Biochemist: The target is a HAD family phosphatase from a Chloroflexota bacterium, with this sequence: MWAWCWIARFGKLGIPAARVQTFLDDPLHEAFERNALSDQEFLARGLAMTGFDGAPAEFKKYWNEIFTPLAANIELARQLAARFPLYVISNTNPWHMEYLEAEYAWLQIFRERFYSPALGLRKPDARIFEIALARAQVAPQDALFLDDRLENIHGAQAVGMQTLHVPTPQRVTIELEKLVERTREAP

The starting nanobody, numbered sequentially along its chain, is: QVQLQESGGGLVQPGGSLRLSCAASGRIFSIEIVSWFRQAPGKEREFVATALWSTGRAFYADSVQGRFTVSRDNAKNTVYLQMNSLKPEDTAVYYCAIDVRSRSGPYRLYWGQGTQVTVSS

The two are predicted to dock like this:
């Protein structure tokens, strides 16, 4: 659903691309996605790694403002939501979770949204899939999970879910178009 | 404007039990997911348990499976963590976190202030 552009955004703050990349590659992000770091800890480490010496609020703003919604995929999801309950399972961080939920009302297309920082768990941990299935009240074999990362696909398969590996936004569009067409033919 | 208050921590001997409470107050439309985390000195905060408010179904970290149990009181907007067979490695500040939303609104994650649990002889 998104394209993102950290290097370009942080470049506007005067942060060299190499320091941005070092920050983006650091394992602290996995910890932040499990809510294992506080906001203050994440901020302090981010400022240290990037060398940014401006206002912390400005750092957070540019961290958050990286998303470009992909309108075609959102519209296809909206069409599917007319026929099936849709859900999100997302490895994300507390800052992005808060930002996206406040900024993009179209997330309401999805009946429930399961975020890693709220659960303290990340894909491909089996428990994140089990929580989602329990909340949706569906058997694993009756649920279809789409993800761009093979390790997450394997995690969903291990709990018995049906899967589609969609490594690019263009593959998402193709697979969503197929699903929309099939549901029109079976009213 | 949701506030969470943890309580029930304290000092206990190995093998003992404690029951933590997390009471939610303020503008609460519905509670969806309740999570317990803990943080020992010098360590990262870690997942302990997550429960679905609607059904009470809970999921636990491997280190506490079989010893800790989550329960709730819907009338009081309060969740409990029953901790049995406590070990020194369970020593930490325990936090509750609640994922709250309106029927049509955004998700918001709220945290308590933490309560200290110390397990030592």

Structural biologist: Every structure and binding outcome here is predicted rather than measured.

Biochemist: What does R101->T + P106->N do? In the binder's CDR3, R101 hydrogen-bonds to the backbone of target R111 and lies near the like-charged R113, while P106 rests against target E101.

Structural biologist: Predicted binding is essentially unchanged, so we keep the starting design. T101 finds no steady partner, and N106 hydrogen-bonds to target Q108. Contacts lost and made may simply cancel.

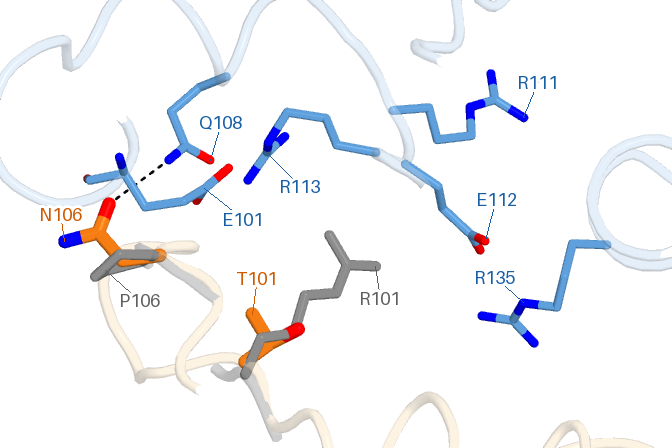
R101->T + P106->N near target E101, Q108, R111 and R113, with old side chains gray, new ones orange and target residues blue. Throughout, dashed lines are the polar contacts of just the one model drawn; the text counts only contacts that most of the models share.

Biochemist: And R57->M + Y107->E? R57, in CDR2, touches target A134. Y107, in CDR3, lies against target E101 and R113, hydrogen-bonding to E112 and, through its own backbone, to E101.

Structural biologist: That is a predicted loss, with no reliable placement of the binder. A glutamate beside target E101 and E112 may be repelled, though either change could be responsible.

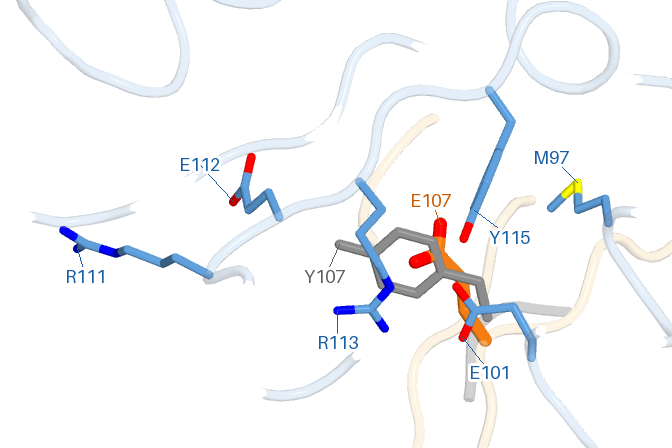
Y107->E beside target E101, E112 and R113.

Biochemist: CDR3's L109 sits against target A118. What about L109->A?

Structural biologist: Again a predicted loss, and the binding position is uncertain. Alanine is probably too short to fill the space against A118.

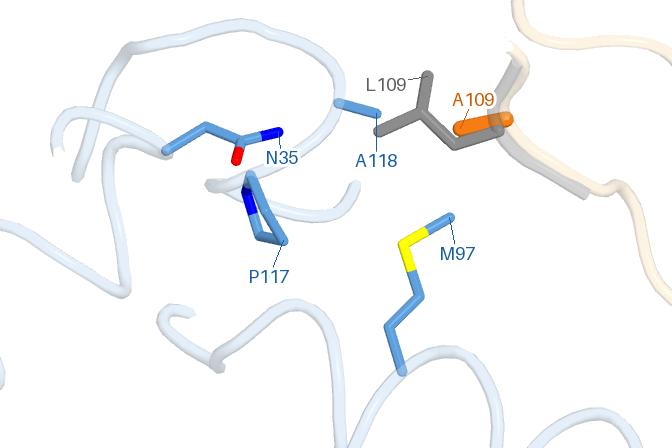
L109->A, laid onto the earlier pose, near target M97 and A118.

Biochemist: Next is T50->D + Y107->F. T50, in CDR2, hydrogen-bonds to the backbone of target L119 and touches I131; Y107 still meets target E101, E112 and R113.

Structural biologist: The pair brings a predicted loss and no dependable pose. Burying aspartate beside hydrophobic I131 could be costly. Phenylalanine also lacks tyrosine's hydroxyl, and the effects can't be separated.

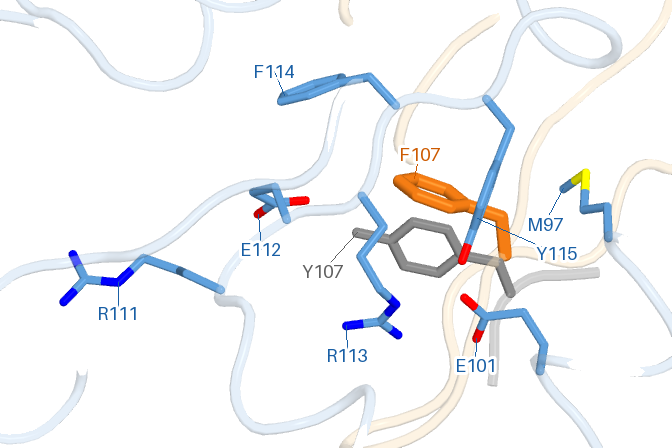
Y107->F, laid onto the earlier pose, near target E101, E112 and R113.

Biochemist: How about P106->I + Y107->L, at the neighbors that both contact target E101?

Structural biologist: A large predicted gain makes this the best design so far. I106 still touches E101. L107 keeps the backbone bond and the packing with E101 and R113, gives up the E112 bond and reaches target Y115. Aliphatic side chains may fit better against that ring and the carbon stems of the charged residues, but the credit belongs to the pair.

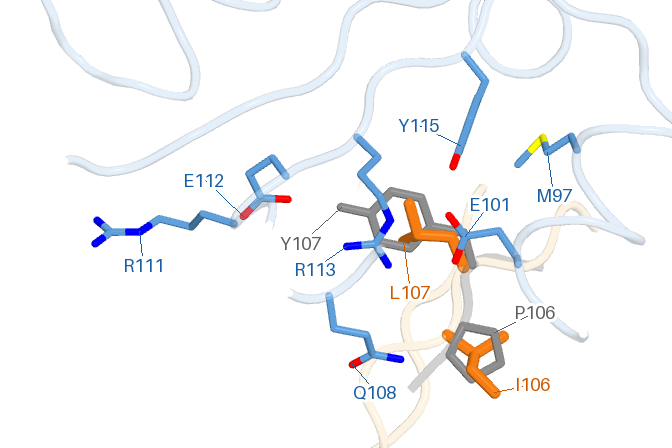
P106->I + Y107->L beside target E101, R113 and Y115.

Biochemist: With L107 now against target E101, R113 and Y115, what does L107->D do?

Structural biologist: It causes a large predicted loss, leaving no trustworthy pose. Aspartate removes hydrophobic surface and would put a negative charge near E101, which the nearby R113 apparently can't offset.

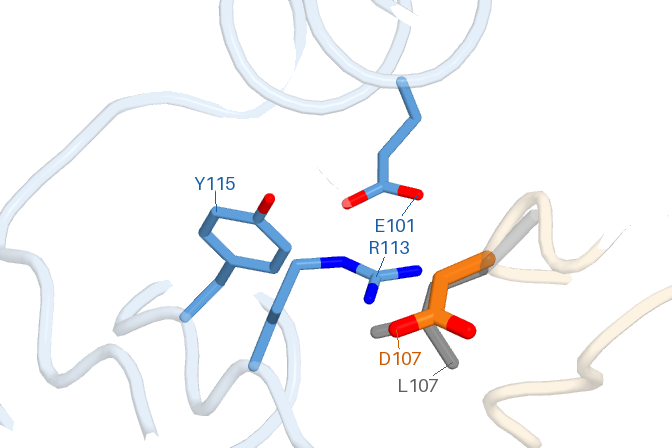
L107->D beside target E101, R113 and Y115.

Biochemist: Then L52->F + R108->H? L52, in CDR2, lies on target I131, A134 and R135. R108, in CDR3, only grazes target E98.

Structural biologist: The predicted loss is large, and the binder can't be placed with confidence. A rigid ring may crowd that target helix, or histidine may weaken an attraction to E98.

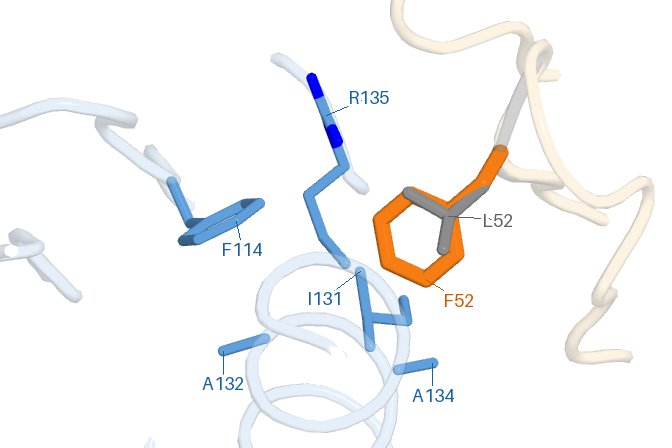
L52->F, laid onto the earlier pose, near target I131, A134 and R135.

Biochemist: What of S104->R + L107->V? CDR3's S104 hardly reaches target Q108, and L107 covers target E101, R113 and Y115.

Structural biologist: This is a predicted gain and becomes the best design so far, keeping I106. R104 hydrogen-bonds to Q108 through its backbone. V107 retains its backbone bond and packing with E101 but no longer packs against R113 or Y115. The loop may settle more comfortably, though the contacts don't show which change helps.

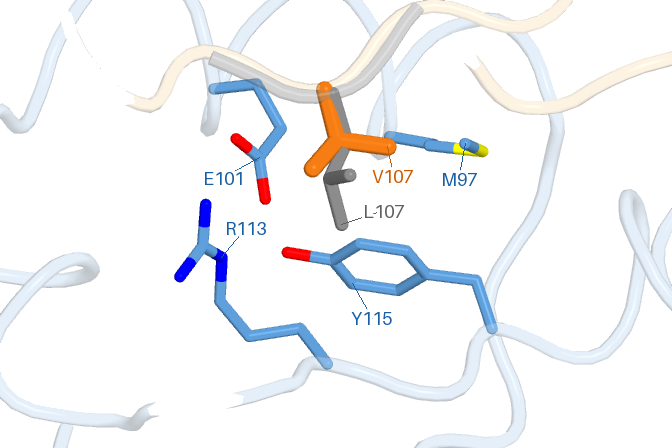
L107->V beside target E101, R113 and Y115.

Biochemist: Now R104->H + L109->W. R104 has that backbone bond to target Q108, and L109 touches target M97 and A118.

Structural biologist: They give a large predicted loss. H104 scarcely meets Q108, and W109 touches A118 but not M97. Binder T50 and G105 also lose hydrogen bonds to target L119 and R113. Tryptophan's bulk may push the loop out of place, with histidine possibly contributing.

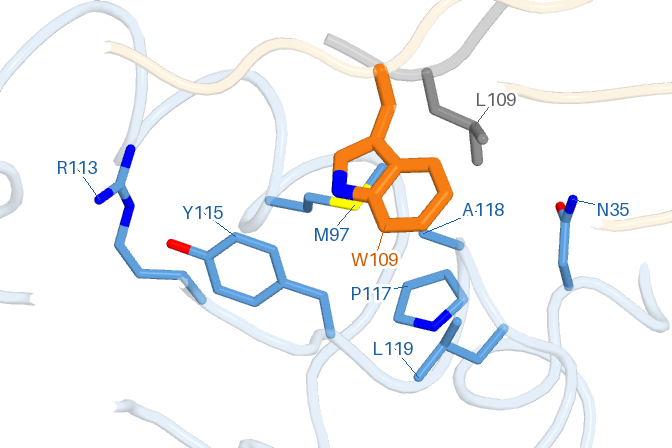
L109->W near target M97, A118 and L119.

Biochemist: And I33->V + R57->N? I33, in CDR1, rests on target F114 and L119, and R57 on target A134.

Structural biologist: Here too the predicted loss is large. V33 keeps L119 but loses F114, and N57 only brushes A134. Both side chains are shorter, so they probably leave the interface less well filled.

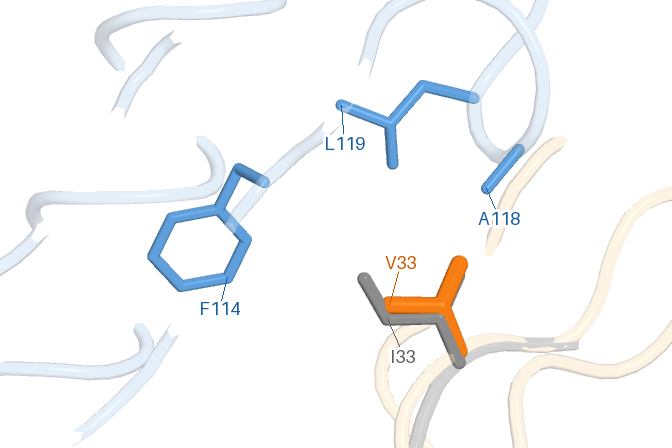
I33->V near target F114, A118 and L119.

Biochemist: What happens with R57->Q + L109->Y, where the old residues touch target A134, and target M97 and A118, respectively?

Structural biologist: A large predicted loss follows. Q57 makes little contact with A134, while Y109 keeps M97 and A118 and adds a hydrogen bond to target N35. Lost reach at 57 or excess bulk at 109 could outweigh that bond.

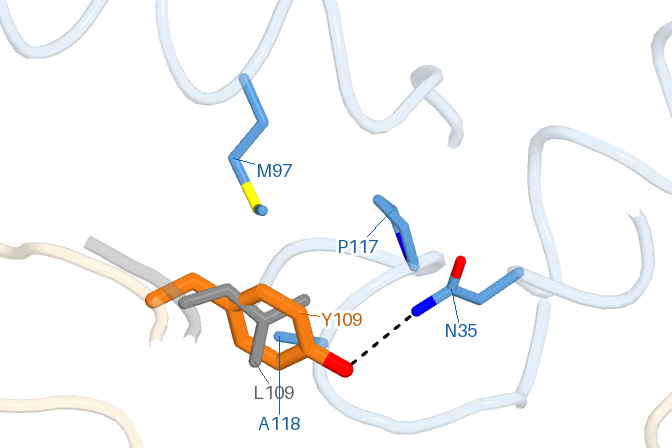
L109->Y near target N35, M97 and A118.

Biochemist: Consider G105->P + V107->I. In CDR3, G105's backbone hydrogen-bonds to target R113, and V107 bonds to and packs against target E101.

Structural biologist: The result is a large predicted loss. P105 keeps the R113 bond and touches target Q108, but I107 trades E101 for R113, and binder R104 loses its bond to Q108. Proline may force the loop into a less suitable shape, though it isn't tested alone.

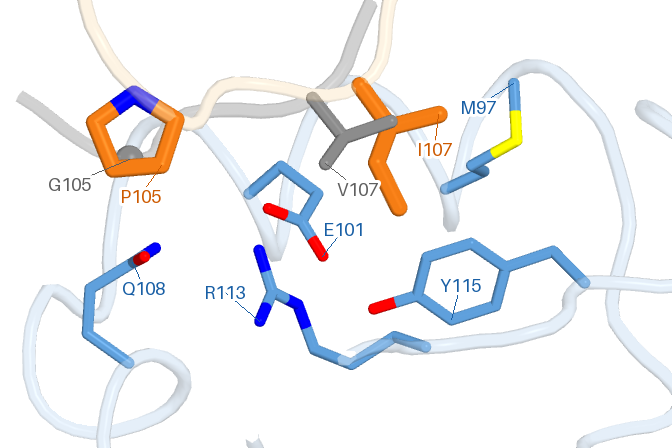
G105->P + V107->I near target E101, Q108 and R113.

Biochemist: How does S35->I + F59->E fare? S35, in CDR1, hydrogen-bonds to the backbone of target A118. F59, in CDR2, lies across target E130 and I131.

Structural biologist: It shows a large predicted loss, and the binder adopts a different pose. I35 now touches I131, and E59 has no lasting contact. Isoleucine can't make serine's hydrogen bond, and glutamate would face the like-charged E130; either might dislodge the binder.

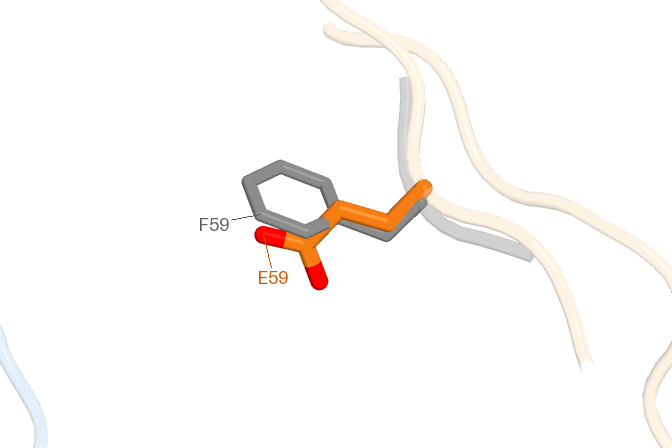
F59->E, with the old binder laid onto the new pose and no target residue close enough to draw.

Biochemist: What about T50->G + L109->M? T50 bonds to target L119 and touches I131; L109 meets target M97 and A118.

Structural biologist: That means a large predicted loss, with no convincing pose. Glycine removes both threonine's hydroxyl and its packing surface, and flexible methionine may fit less snugly than leucine.

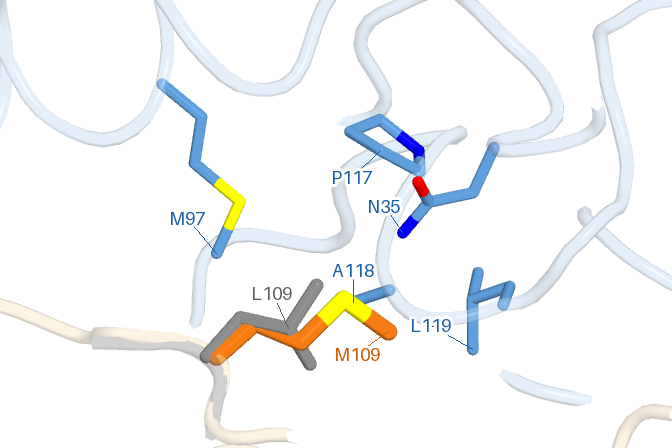
L109->M, laid onto the earlier pose, near target M97 and A118.

Biochemist: And T50->Q + G105->E, replacing the residues that hydrogen-bond to target L119 and R113, respectively?

Structural biologist: Another large predicted loss, with the binding position unresolved. Glutamine may be too long for the space beside target L119 and I131, or the loop may need glycine's backbone freedom.

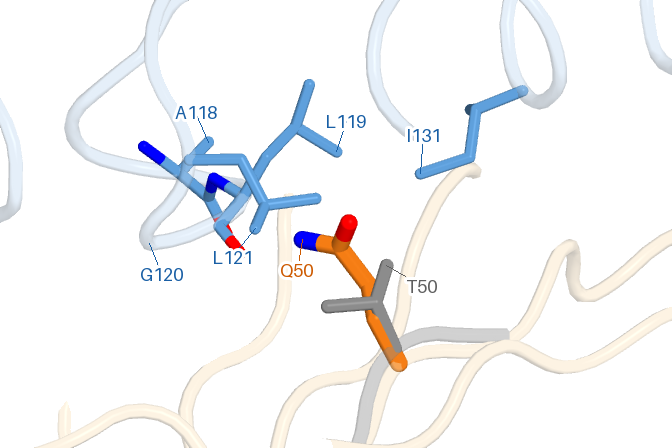
T50->Q, laid onto the earlier pose, near target L119 and I131.

Biochemist: L52 currently touches target A134 and R135. What does L52->D do?

Structural biologist: By itself it produces a large predicted loss, and no reliable pose emerges. Aspartate could in principle pair with R135, but this site seems to need leucine's nonpolar packing.

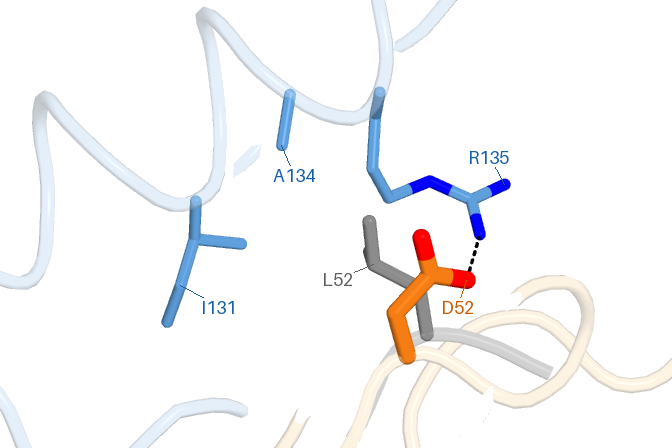
L52->D beside target I131, A134 and R135.

Biochemist: What about L109->Y alone, in place of the leucine against target M97 and A118?

Structural biologist: The predicted loss is large even with R57 intact. Y109 keeps those contacts and adds target Y115, but binder I106 and V107 stop packing against target E101, and R104 loses its bond to Q108. The ring seems to gain contact at its neighbors' expense.

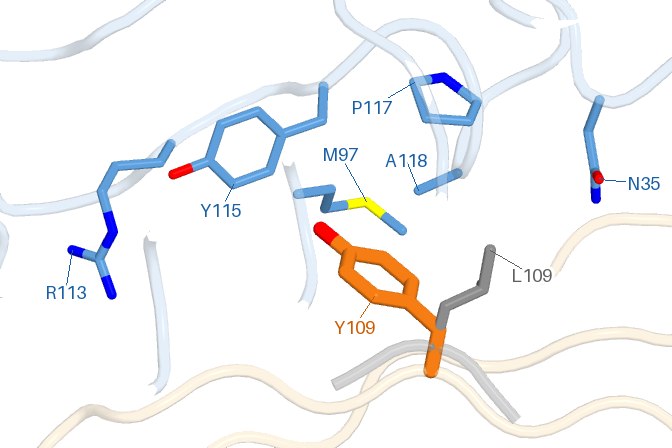
L109->Y near target M97, Y115 and A118.

Biochemist: And D99->L? This CDR3 aspartate only skims target M97 and A118.

Structural biologist: That yields a predicted gain, and we keep it. L99 packs against A118, and binder V107 reaches target Y115. Leucine probably suits this nonpolar patch better than a charge does, enough to offset losing binder T50's and R104's hydrogen bonds and the salt bridge from binder E44 to target R34.

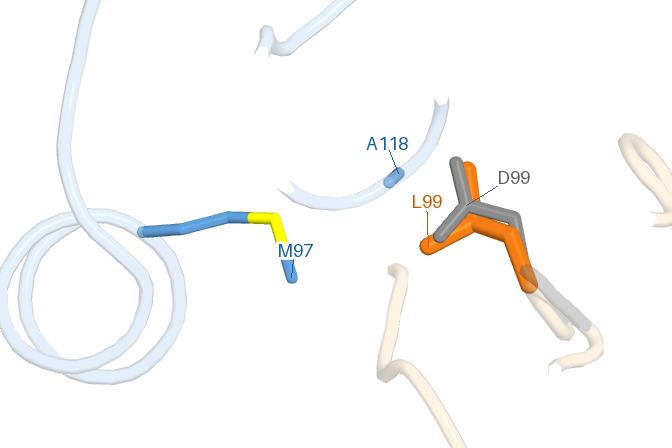
D99->L beside target M97 and A118.

Biochemist: Which design comes out best overall?

Structural biologist: That one, carrying D99->L + S104->R + P106->I + Y107->V. It has a confidently modelled interface and a large predicted gain over the start. Its sequence is: QVQLQESGGGLVQPGGSLRLSCAASGRIFSIEIVSWFRQAPGKEREFVATALWSTGRAFYADSVQGRFTVSRDNAKNTVYLQMNSLKPEDTAVYYCAILVRSRRGIVRLYWGQGTQVTVSS

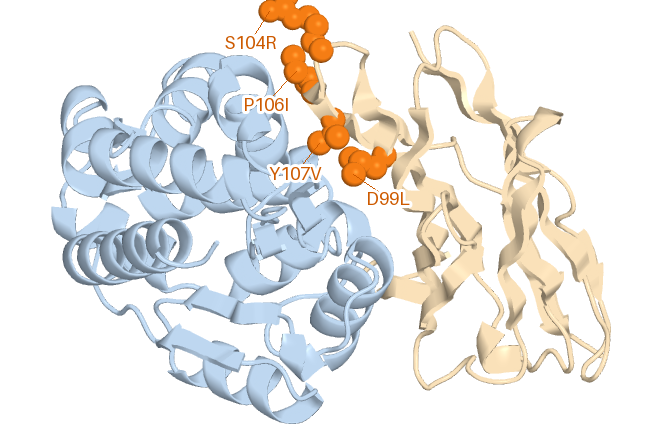
The whole final complex, with the target pale blue, the binder pale orange and side chains that differ from the start as orange spheres.

Biochemist: So what does this target want from a binder?

Structural biologist: The predictions favor aliphatic side chains of the right size in CDR3: leucines at 99 and 109 against target A118, isoleucine at 106 against target E101, and valine at 107 against target E101 and Y115. Backbone bonds from binder G105 and V107 to target R113 and E101 appear to hold that loop. R104 is retained, but its own contribution is unclear.

Elsewhere, they favor keeping binder I33 on target L119, S35 bonded to target A118, and T50, L52 and F59 along the target helix bearing I131, although of these only L52 is changed alone. The framework contributes too, though untested: F37, R45, F47 and W111 meet the target loops around N35 and G120, and Y60 and D62 engage target R127.

They disfavor aspartate at 52 or 107, and alanine or tyrosine at 109. Less certainly, because the changes come in pairs, they argue against replacing T50, R57 or G105. A close nonpolar fit seems to matter more here than adding hydrogen bonds.